A binder at this site on a CARD domain-containing protein from Atlantic cod (Gadus morhua) faced a mixed chemical problem. The target's helices presented arginines and lysines alongside acidic and hydrophobic side chains, and its N-terminal loop added more negative charge. Covering such a surface means stripping water from charged groups, a cost that new contacts have to repay.

The target sequence was: LAEEVTVPRELRRIRSEFVKGVSEPAIKGLLDDLWQQKVFSSEEKDYVMAERTKADQARRLIDMVFGKGERASQAMIDSMKKRDQHLCSTLGLMSSPAGVGKLLPLIYF

The starting binder was a nanobody (VHH): QVQLQESGGGLVQAGGSLRLSCAVSGSISSPYFMDWYRQAPGKQRELVASLYPNGGTYYADSVKGRFTITRDNAKNTVYLQMNSLKPEDTAVYYCHAEYPSPSDPDSTEDYWGQGTQVTVSS

Predicted structure:
């Protein structure tokens, strides 16, 4: 049987490829969008940018979003769709709207 | 290698409480995510509660304020405290974990327990 897809689960699914594939301009755009939507404070935005590498910035960004709840996760996905459509298409985010989706197959091992 | 074993399920009257335990064995690393799911007959498996790497939690709206996920790192055990139980909470409850992959620490591997039945009678 399939499991219900939630927005936080979608973000968890794509974490590895986000870290590897997100561009530096997309990170900056994501931070601006999340700050504007009050998901991140200015201090949190600066905290992400304090990492020296793009990959570490990406790790810090997505891991901070996980702890902020479903609306924050949705805001990040929406921003990614604007800022890096190619990556979102590659990750399958463009095919499943946030919050509710089709049934997923049973767990793989 | 990693094994999850749920316990604490059973029959309880509406309004009662249960605490589920999920003992984790066979791991040399810490999990990235720990979750409780549930599945009622004929229904989709739904996420009930999550414990995130930064200590944050998530709860489904249907259980918010009634259920609490916690972890005892010394015992390598995750708990789901379930209060004010309703017949609608009747389901098989599954412990779930995502661990860093040995080959790629930015990726995860999923592990599931076999489930424990919770039945809430009216």
């Amino acid at each position: 049987l399939a499991e219900e897809v939630t927005v936080p689960r979608e973000l968890r699914r794509i974490r590895s490829e986000f870290v590897k594939g997100v561009s530096e301009p997309a990170i900056k755009g994501l931070l601006d969008d999340l700050w504007q939507q009050k998901v991140f404070s200015s201090e949190e935005k600066d905290y992400v940018m304090a990492e020296r590498t793009k990959a570490d910035q990406a790790r810090r960004l997505i891991d901070m979003v996980f702890g902020k709840g479903e609306r924050a996760s949705q805001a990040m996905i929406d921003s990614m769709k604007k800022r890096d459509q190619h990556l979102c298409s590659t990750l399958g985010l463009m095919s499943s709207p946030a919050g509710v989706g089709k049934l997923l197959p049973l767990i793989y091992f | 290698q990693v094994q999850l074993q749920e316990s604490g399920g059973g029959l309880v009257q509406a309004g009662g409480s249960l605490r589920l335990s999920c003992a984790v064995s066979g791991s040399i690393s810490s999990p990235y995510f720990m979750d409780w799911y549930r599945q009622a007959p004929g229904k989709q498996r739904e996420l009930v509660a999550s414990l995130y790497p930064n200590g944050g939690t998530y709860y489904a709206d249907s259980v918010k304020g009634r259920f609490t996920i916690t972890r005892d790192n010394a015992k390598n055990t995750v708990y789901l405290q379930m209060n004010s139980l309703k017949p609608e909470d009747t389901a098989v409850y599954y412990c779930h974990a995502e661990y860093p992959s040995p080959s790629d620490p930015d990726s995860t591997e999923d592990y599931w327990g076999q489930g424990t039945q919770v039945t809430v009678s009216s």

All structures and outcomes were computed rather than measured, so every effect on binding should be read as a prediction. Numbering runs sequentially along each chain and follows no antibody scheme. Each mutant carried swaps in the parent sequence, meaning the best binder up to that point.

The first mutant, F33->S, replaced a CDR1 ring that lay against target R12 and F66. The modelled interface deteriorated sharply. No reliable pose emerged, possibly because a small polar serine could not cover the arginine and phenylalanine as the ring had.

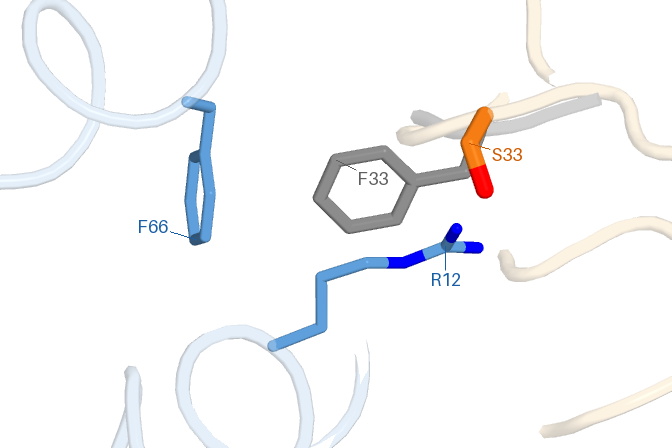
F33->S is shown beside target R12 and F66, with the old side chain gray, the new one orange and target residues blue. Here and below, any dashes link polar atoms that lie close in one sampled model; the text follows the consensus of the predictions, so the two can differ.

In CDR3, D106->W removed an aspartate that formed salt bridges with target R15 and R59 and touched S16 and V19. By the model, this mutant was far less likely to bind. It had no dependable placement, which suggested that a bulky neutral ring was a poor substitute for a carboxylate among arginines.

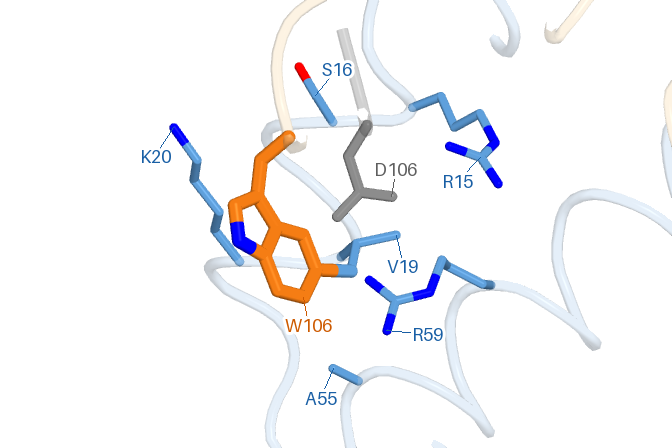
D106->W is shown with target R15, S16, V19, K20 and R59.

Y52->L/G56->I changed two CDR2 positions: the tyrosine rested on target R12 and F66, while the glycine had no consistent partner. The modelled interaction got much stronger, and this mutant became the parent sequence. In a shifted pose, L52 packed against target D63 and F66, and I56 against target D63 and M64. Binder F33, Q44 and L47 gained contacts with target R15, E3 and F66, respectively. Binder D106 lost its bridge to target R15, and both it and binder S107 let go of target S16. Added nonpolar coverage probably outweighed these losses, although neither swap could be credited alone.

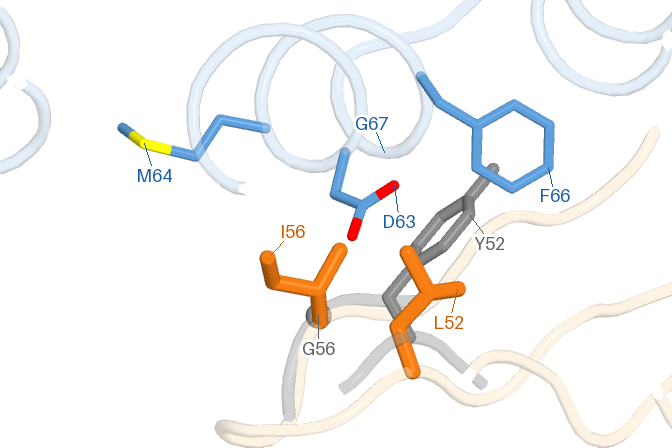
Y52->L/G56->I is shown with target D63, M64, F66 and G67.

I56->K put a positive charge where the isoleucine met target D63 and M64. The swap was predicted to be very harmful, and the binder could not be placed with confidence. Despite the nearby acid, this position seemed to need nonpolar packing more than an opposite charge.

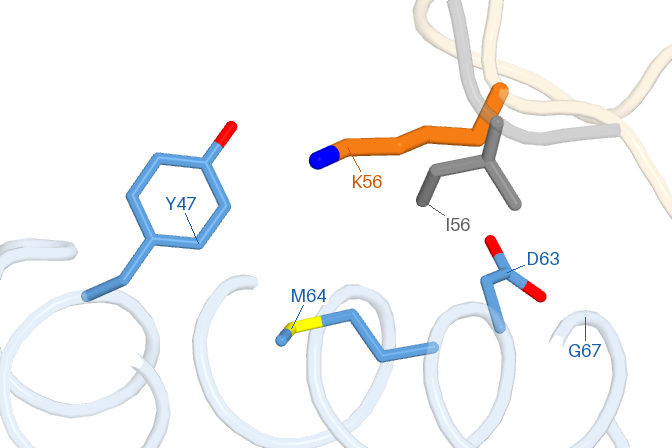
I56->K is shown near target D63, M64 and G67.

In Y32->R/L52->F, the CDR1 tyrosine had leaned on target R15, and the leucine on target D63 and F66. The mutant was far inferior by the score and gave no trustworthy pose. Repulsion between arginines or crowding by the rigid ring could have been responsible.

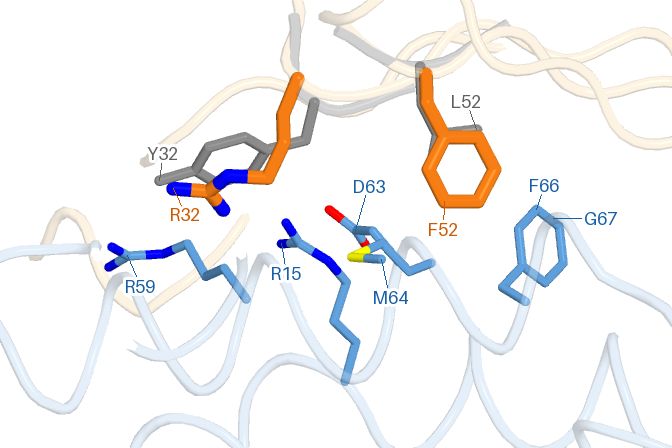
Y32->R/L52->F is shown with target R15, R59, D63 and F66.

Y58->L exchanged a CDR2 ring that covered target P8 and F66 for a branched side chain. Binding became much less likely, by the model, and the pose was uncertain. Proline and phenylalanine both pack well against aromatic faces, which leucine presumably could not imitate.

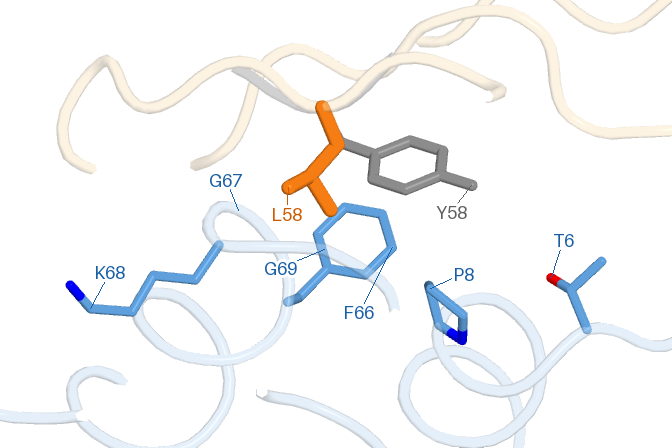
Y58->L is shown with target P8, F66 and G69.

L52->Y/E98->D restored tyrosine where leucine touched target D63 and F66, and shortened the CDR3 glutamate paired with target R12. The modelled interface deteriorated badly, leaving no clear arrangement. Aspartate might have fallen short of the arginine, or tyrosine might have fitted the shifted pose poorly.

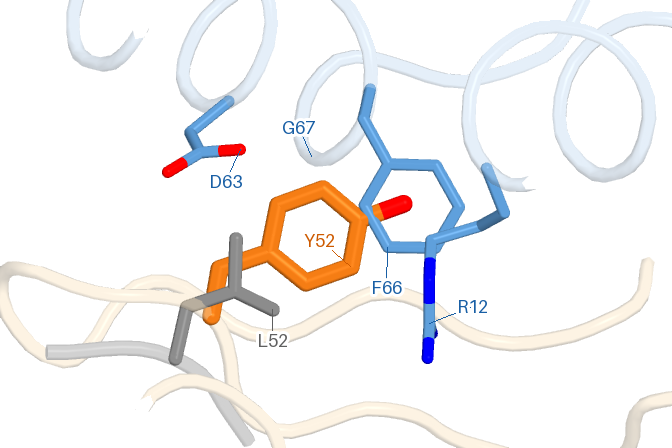
L52->Y is shown with target R12, D63, F66 and G67.

F33->I kept a hydrophobic side chain at a position that now contacted target R12, R15 and F66. The modelled interaction got much weaker. Isoleucine still reached both arginines but missed F66, and binder S50 lost its hydrogen bond to target R12. Together with the serine result, this pointed to a need for a flat ring, a shape that can stack against arginine.

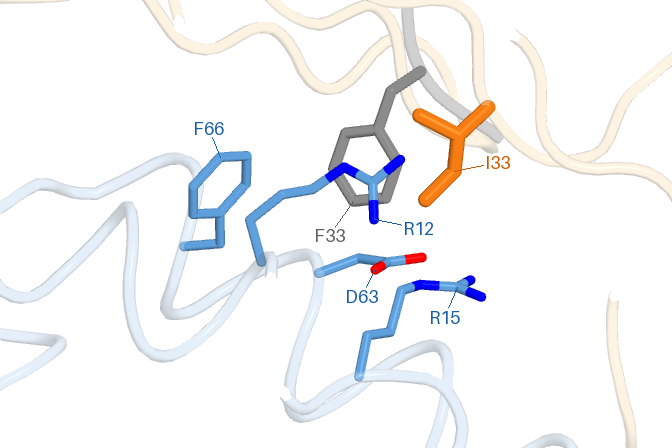
F33->I is shown with target R12, R15, D63 and F66.

I28->T/P53->S altered a residue in CDR1 and another in CDR2, neither in lasting contact with the target. The modelled interface improved, and both swaps entered the parent sequence. The new residues also lacked stable contacts. Elsewhere, binder E46 settled against target E4 and binder D61 moved clear of the like-charged target E70, while binder Y32 and F33 lost touch with target R15 and F66, respectively. These changes did not clearly explain the gain.

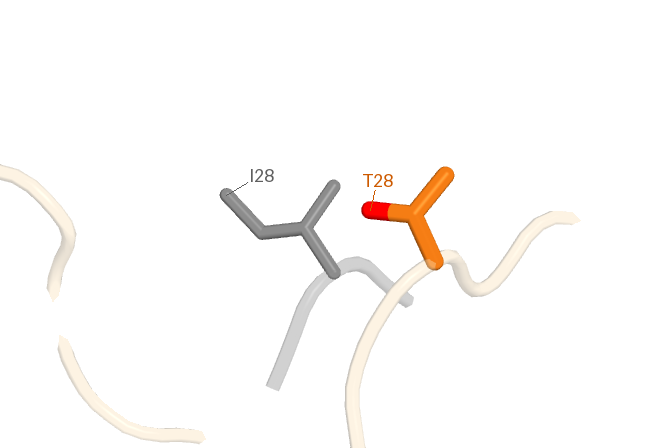
I28->T is shown with no target residue near enough to draw.

I56->R/H96->W replaced the isoleucine on target D63 and M64 and a CDR3 histidine that grazed target R12. The pair was predicted to be severely harmful, with no credible pose. This echoed the lysine at binder position 56, though tryptophan's bulk could also have contributed.

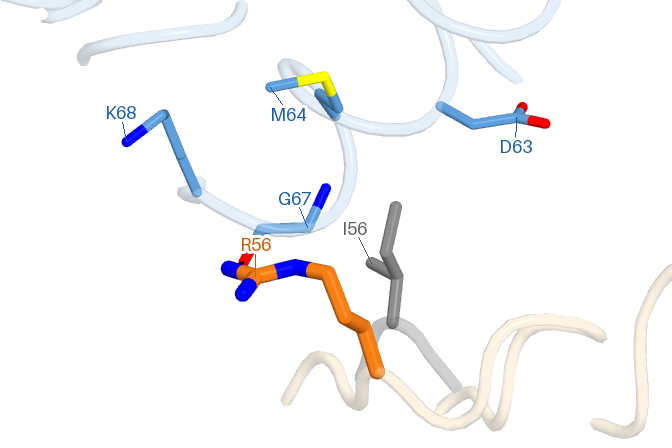
I56->R is shown with target D63, M64, G67 and K68.

S30->R enlarged a CDR1 residue that had no regular target partner. It was predicted to be harmless but offered no advantage, so the parent sequence was kept. The arginine found no partner either and probably stayed in solvent.

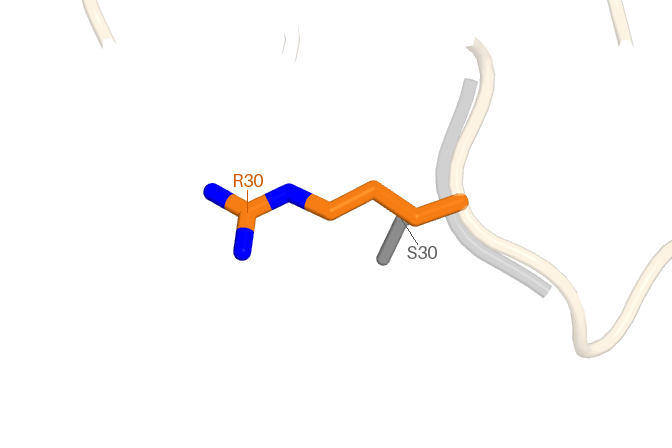
S30->R is shown with no target residue within drawing range.

Y58->R/S107->D introduced charges in place of the tyrosine on target P8, F66 and G69 and a CDR3 serine that brushed target S16 and K20. By the model, the mutant was far less likely to bind, and its placement was unresolved. Losing the ring was a plausible cause, given the earlier leucine result, but the aspartate's share was unknown.

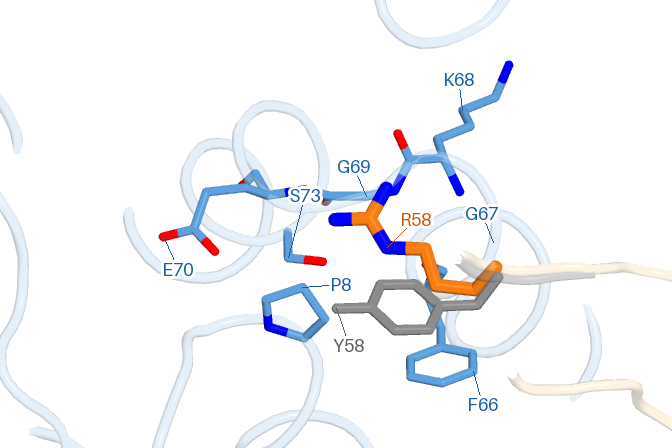
Y58->R is shown with target P8, F66, G69 and E70.

L52->A/Y58->F trimmed the leucine on target D63 and F66 and removed the hydroxyl from the ring on target P8, F66 and G69. The result was much inferior by the score. F58 retained the ring's partners, whereas A52 made no persistent contact. Lost leucine packing was thus the likelier explanation, though a role for the hydroxyl remained possible.

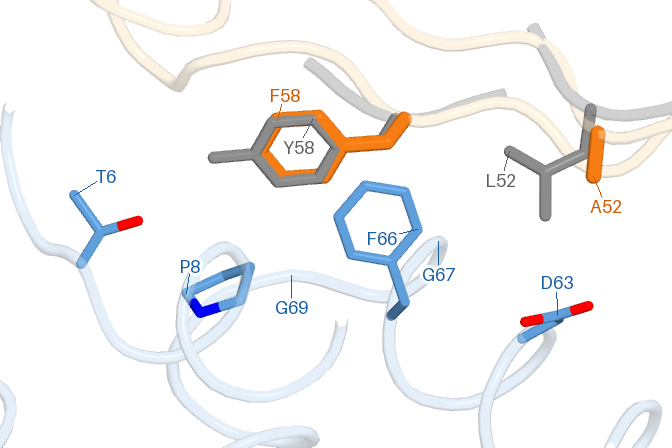
L52->A/Y58->F is shown with target P8, D63, F66 and G69.

Y32->M replaced a CDR1 tyrosine that by then had no stable target contact. The swap was predicted to be helpful and joined the parent sequence. Methionine only skimmed target R15, but binder D106 regained its salt bridge to that arginine and its contact with target S16, while leaving target K20. The benefit may have been indirect, with a flexible side chain making room for the charge pair.

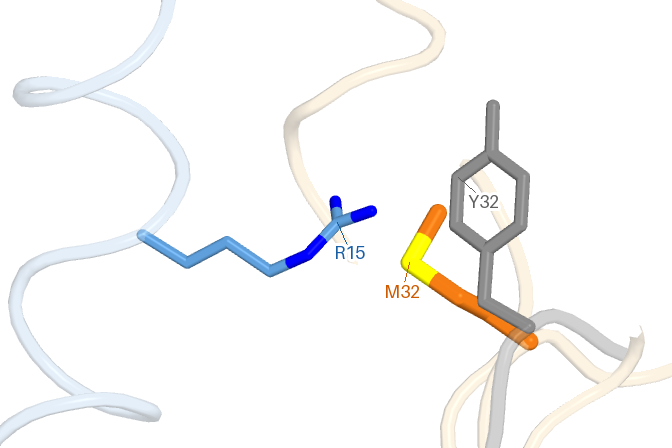
Y32->M is shown beside target R15.

L52->D put an acid of similar size in place of the leucine against target D63 and F66. The modelled interaction weakened greatly. The new carboxylate sat near target D63, and binder Y37, Q44 and R45 lost contacts with the target's N-terminal loop. Charge repulsion probably compounded the loss of nonpolar packing.

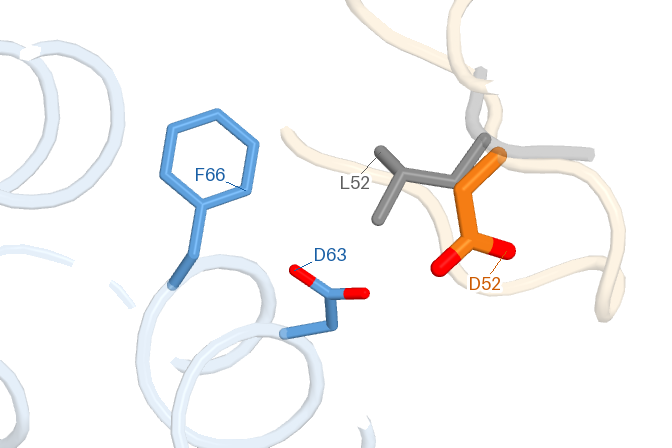
L52->D is shown beside target D63 and F66.

F33->W/Y58->L enlarged the ring on target R12 and R15 and removed the one on target P8, F66 and G69. A large deterioration of the modelled interface followed. W33 kept both arginines, but L58 missed target G69, and binder Y37 and Q44 lost their holds on target E3 and A2. Because Y58->L had been predicted harmful alone, little could be inferred about tryptophan.

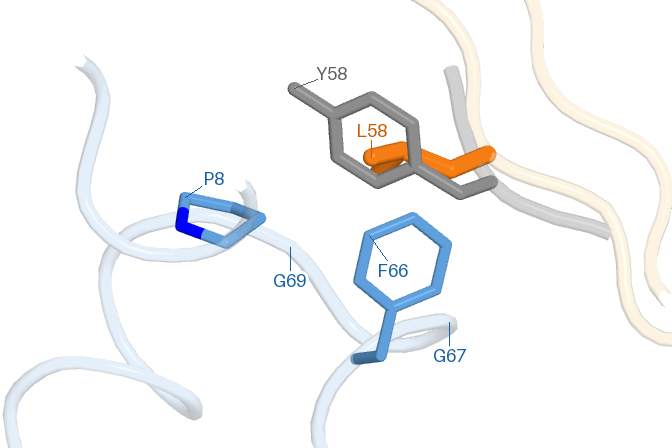
Y58->L is shown with target P8, F66, G67 and G69.

L52->G/Y58->I deleted the side chain touching target D63 and F66 and made the one over target P8, F66 and G69 aliphatic. This mutant was far inferior by the score and lacked a convincing pose. Both swaps likely stripped packing from around target F66.

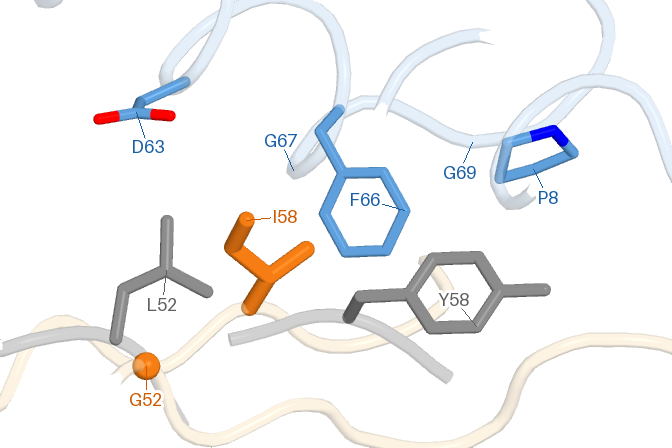
L52->G/Y58->I is shown with target P8, D63, F66 and G69.

S50->M/E98->Y changed a CDR2 serine that hydrogen-bonded to target R12 and touched F66, along with the glutamate bridged to that same arginine. The modelled interaction became far weaker. The binder adopted a different pose, with M50 on target G67 and K68, and Y98 against target D63 and F66, hydrogen-bonding to the former. These contacts apparently could not replace the polar network around target R12.

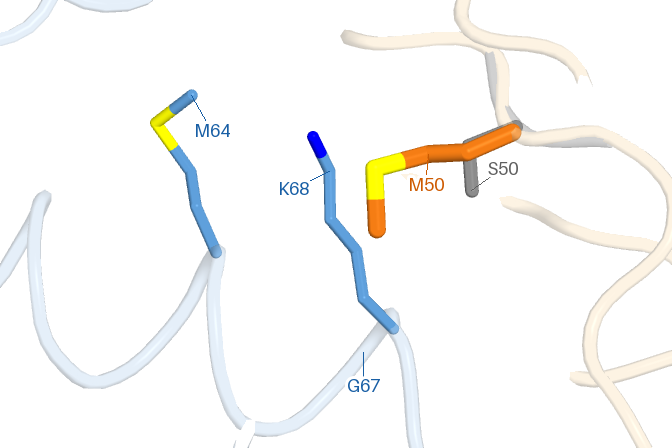
S50->M is shown with target M64, G67 and K68.

F33->Y/S50->T added a hydroxyl to the ring on target R12 and R15 and a methyl group to the serine contacting target R12 and F66. The modelled interface was about as good as before, and the parent sequence stood. T50 preserved the serine's hydrogen bond and packing, while Y33 retained only target R12. Keeping both the ring and the small hydroxyl side chain probably explained the tolerance.

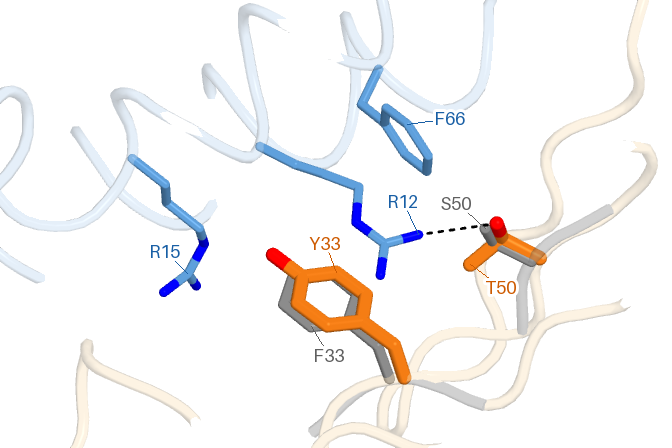
F33->Y/S50->T is shown with target R12, R15 and F66.

The best design overall carried I28->T/Y32->M/Y52->L/P53->S/G56->I. It was far superior to the start by the score, and its interface was predicted with confidence.

Its sequence was: QVQLQESGGGLVQAGGSLRLSCAVSGSTSSPMFMDWYRQAPGKQRELVASLLSNGITYYADSVKGRFTITRDNAKNTVYLQMNSLKPEDTAVYYCHAEYPSPSDPDSTEDYWGQGTQVTVSS

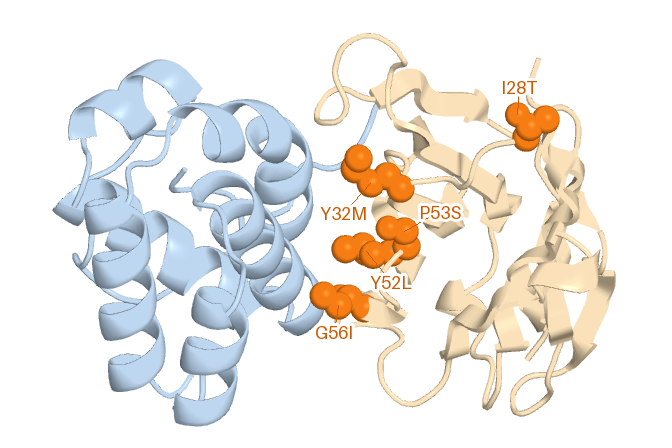
The whole final complex is shown with the target pale blue, the binder pale orange and side chains that differ from the start as orange spheres.

The predictions favored a binder that met the target's positive charges with acids and covered the patch around target F66 with nonpolar side chains. Target R12 was held by binder D35 and E98, a small hydroxyl residue at position 50 and an aromatic ring at 33. Binder D106 paired with target R15 and R59, and binder D104 with target K20. Around target D63, M64 and F66, the preferred binder residues were aliphatic L52 and I56, with Y58 extending over target P8 and G69. Framework Y37, Q44 and R45 engaged the target's N-terminal loop, although these, like binder D35 and D104, were never varied. At the binder's periphery, M32 and the T28/S53 pair were favored for less certain reasons. The predictions argued against losing the rings at binder positions 33 and 58, placing charge at 52 or 56 and replacing the acid at 106, and, on the evidence of paired swaps only, against shrinking L52 or altering E98.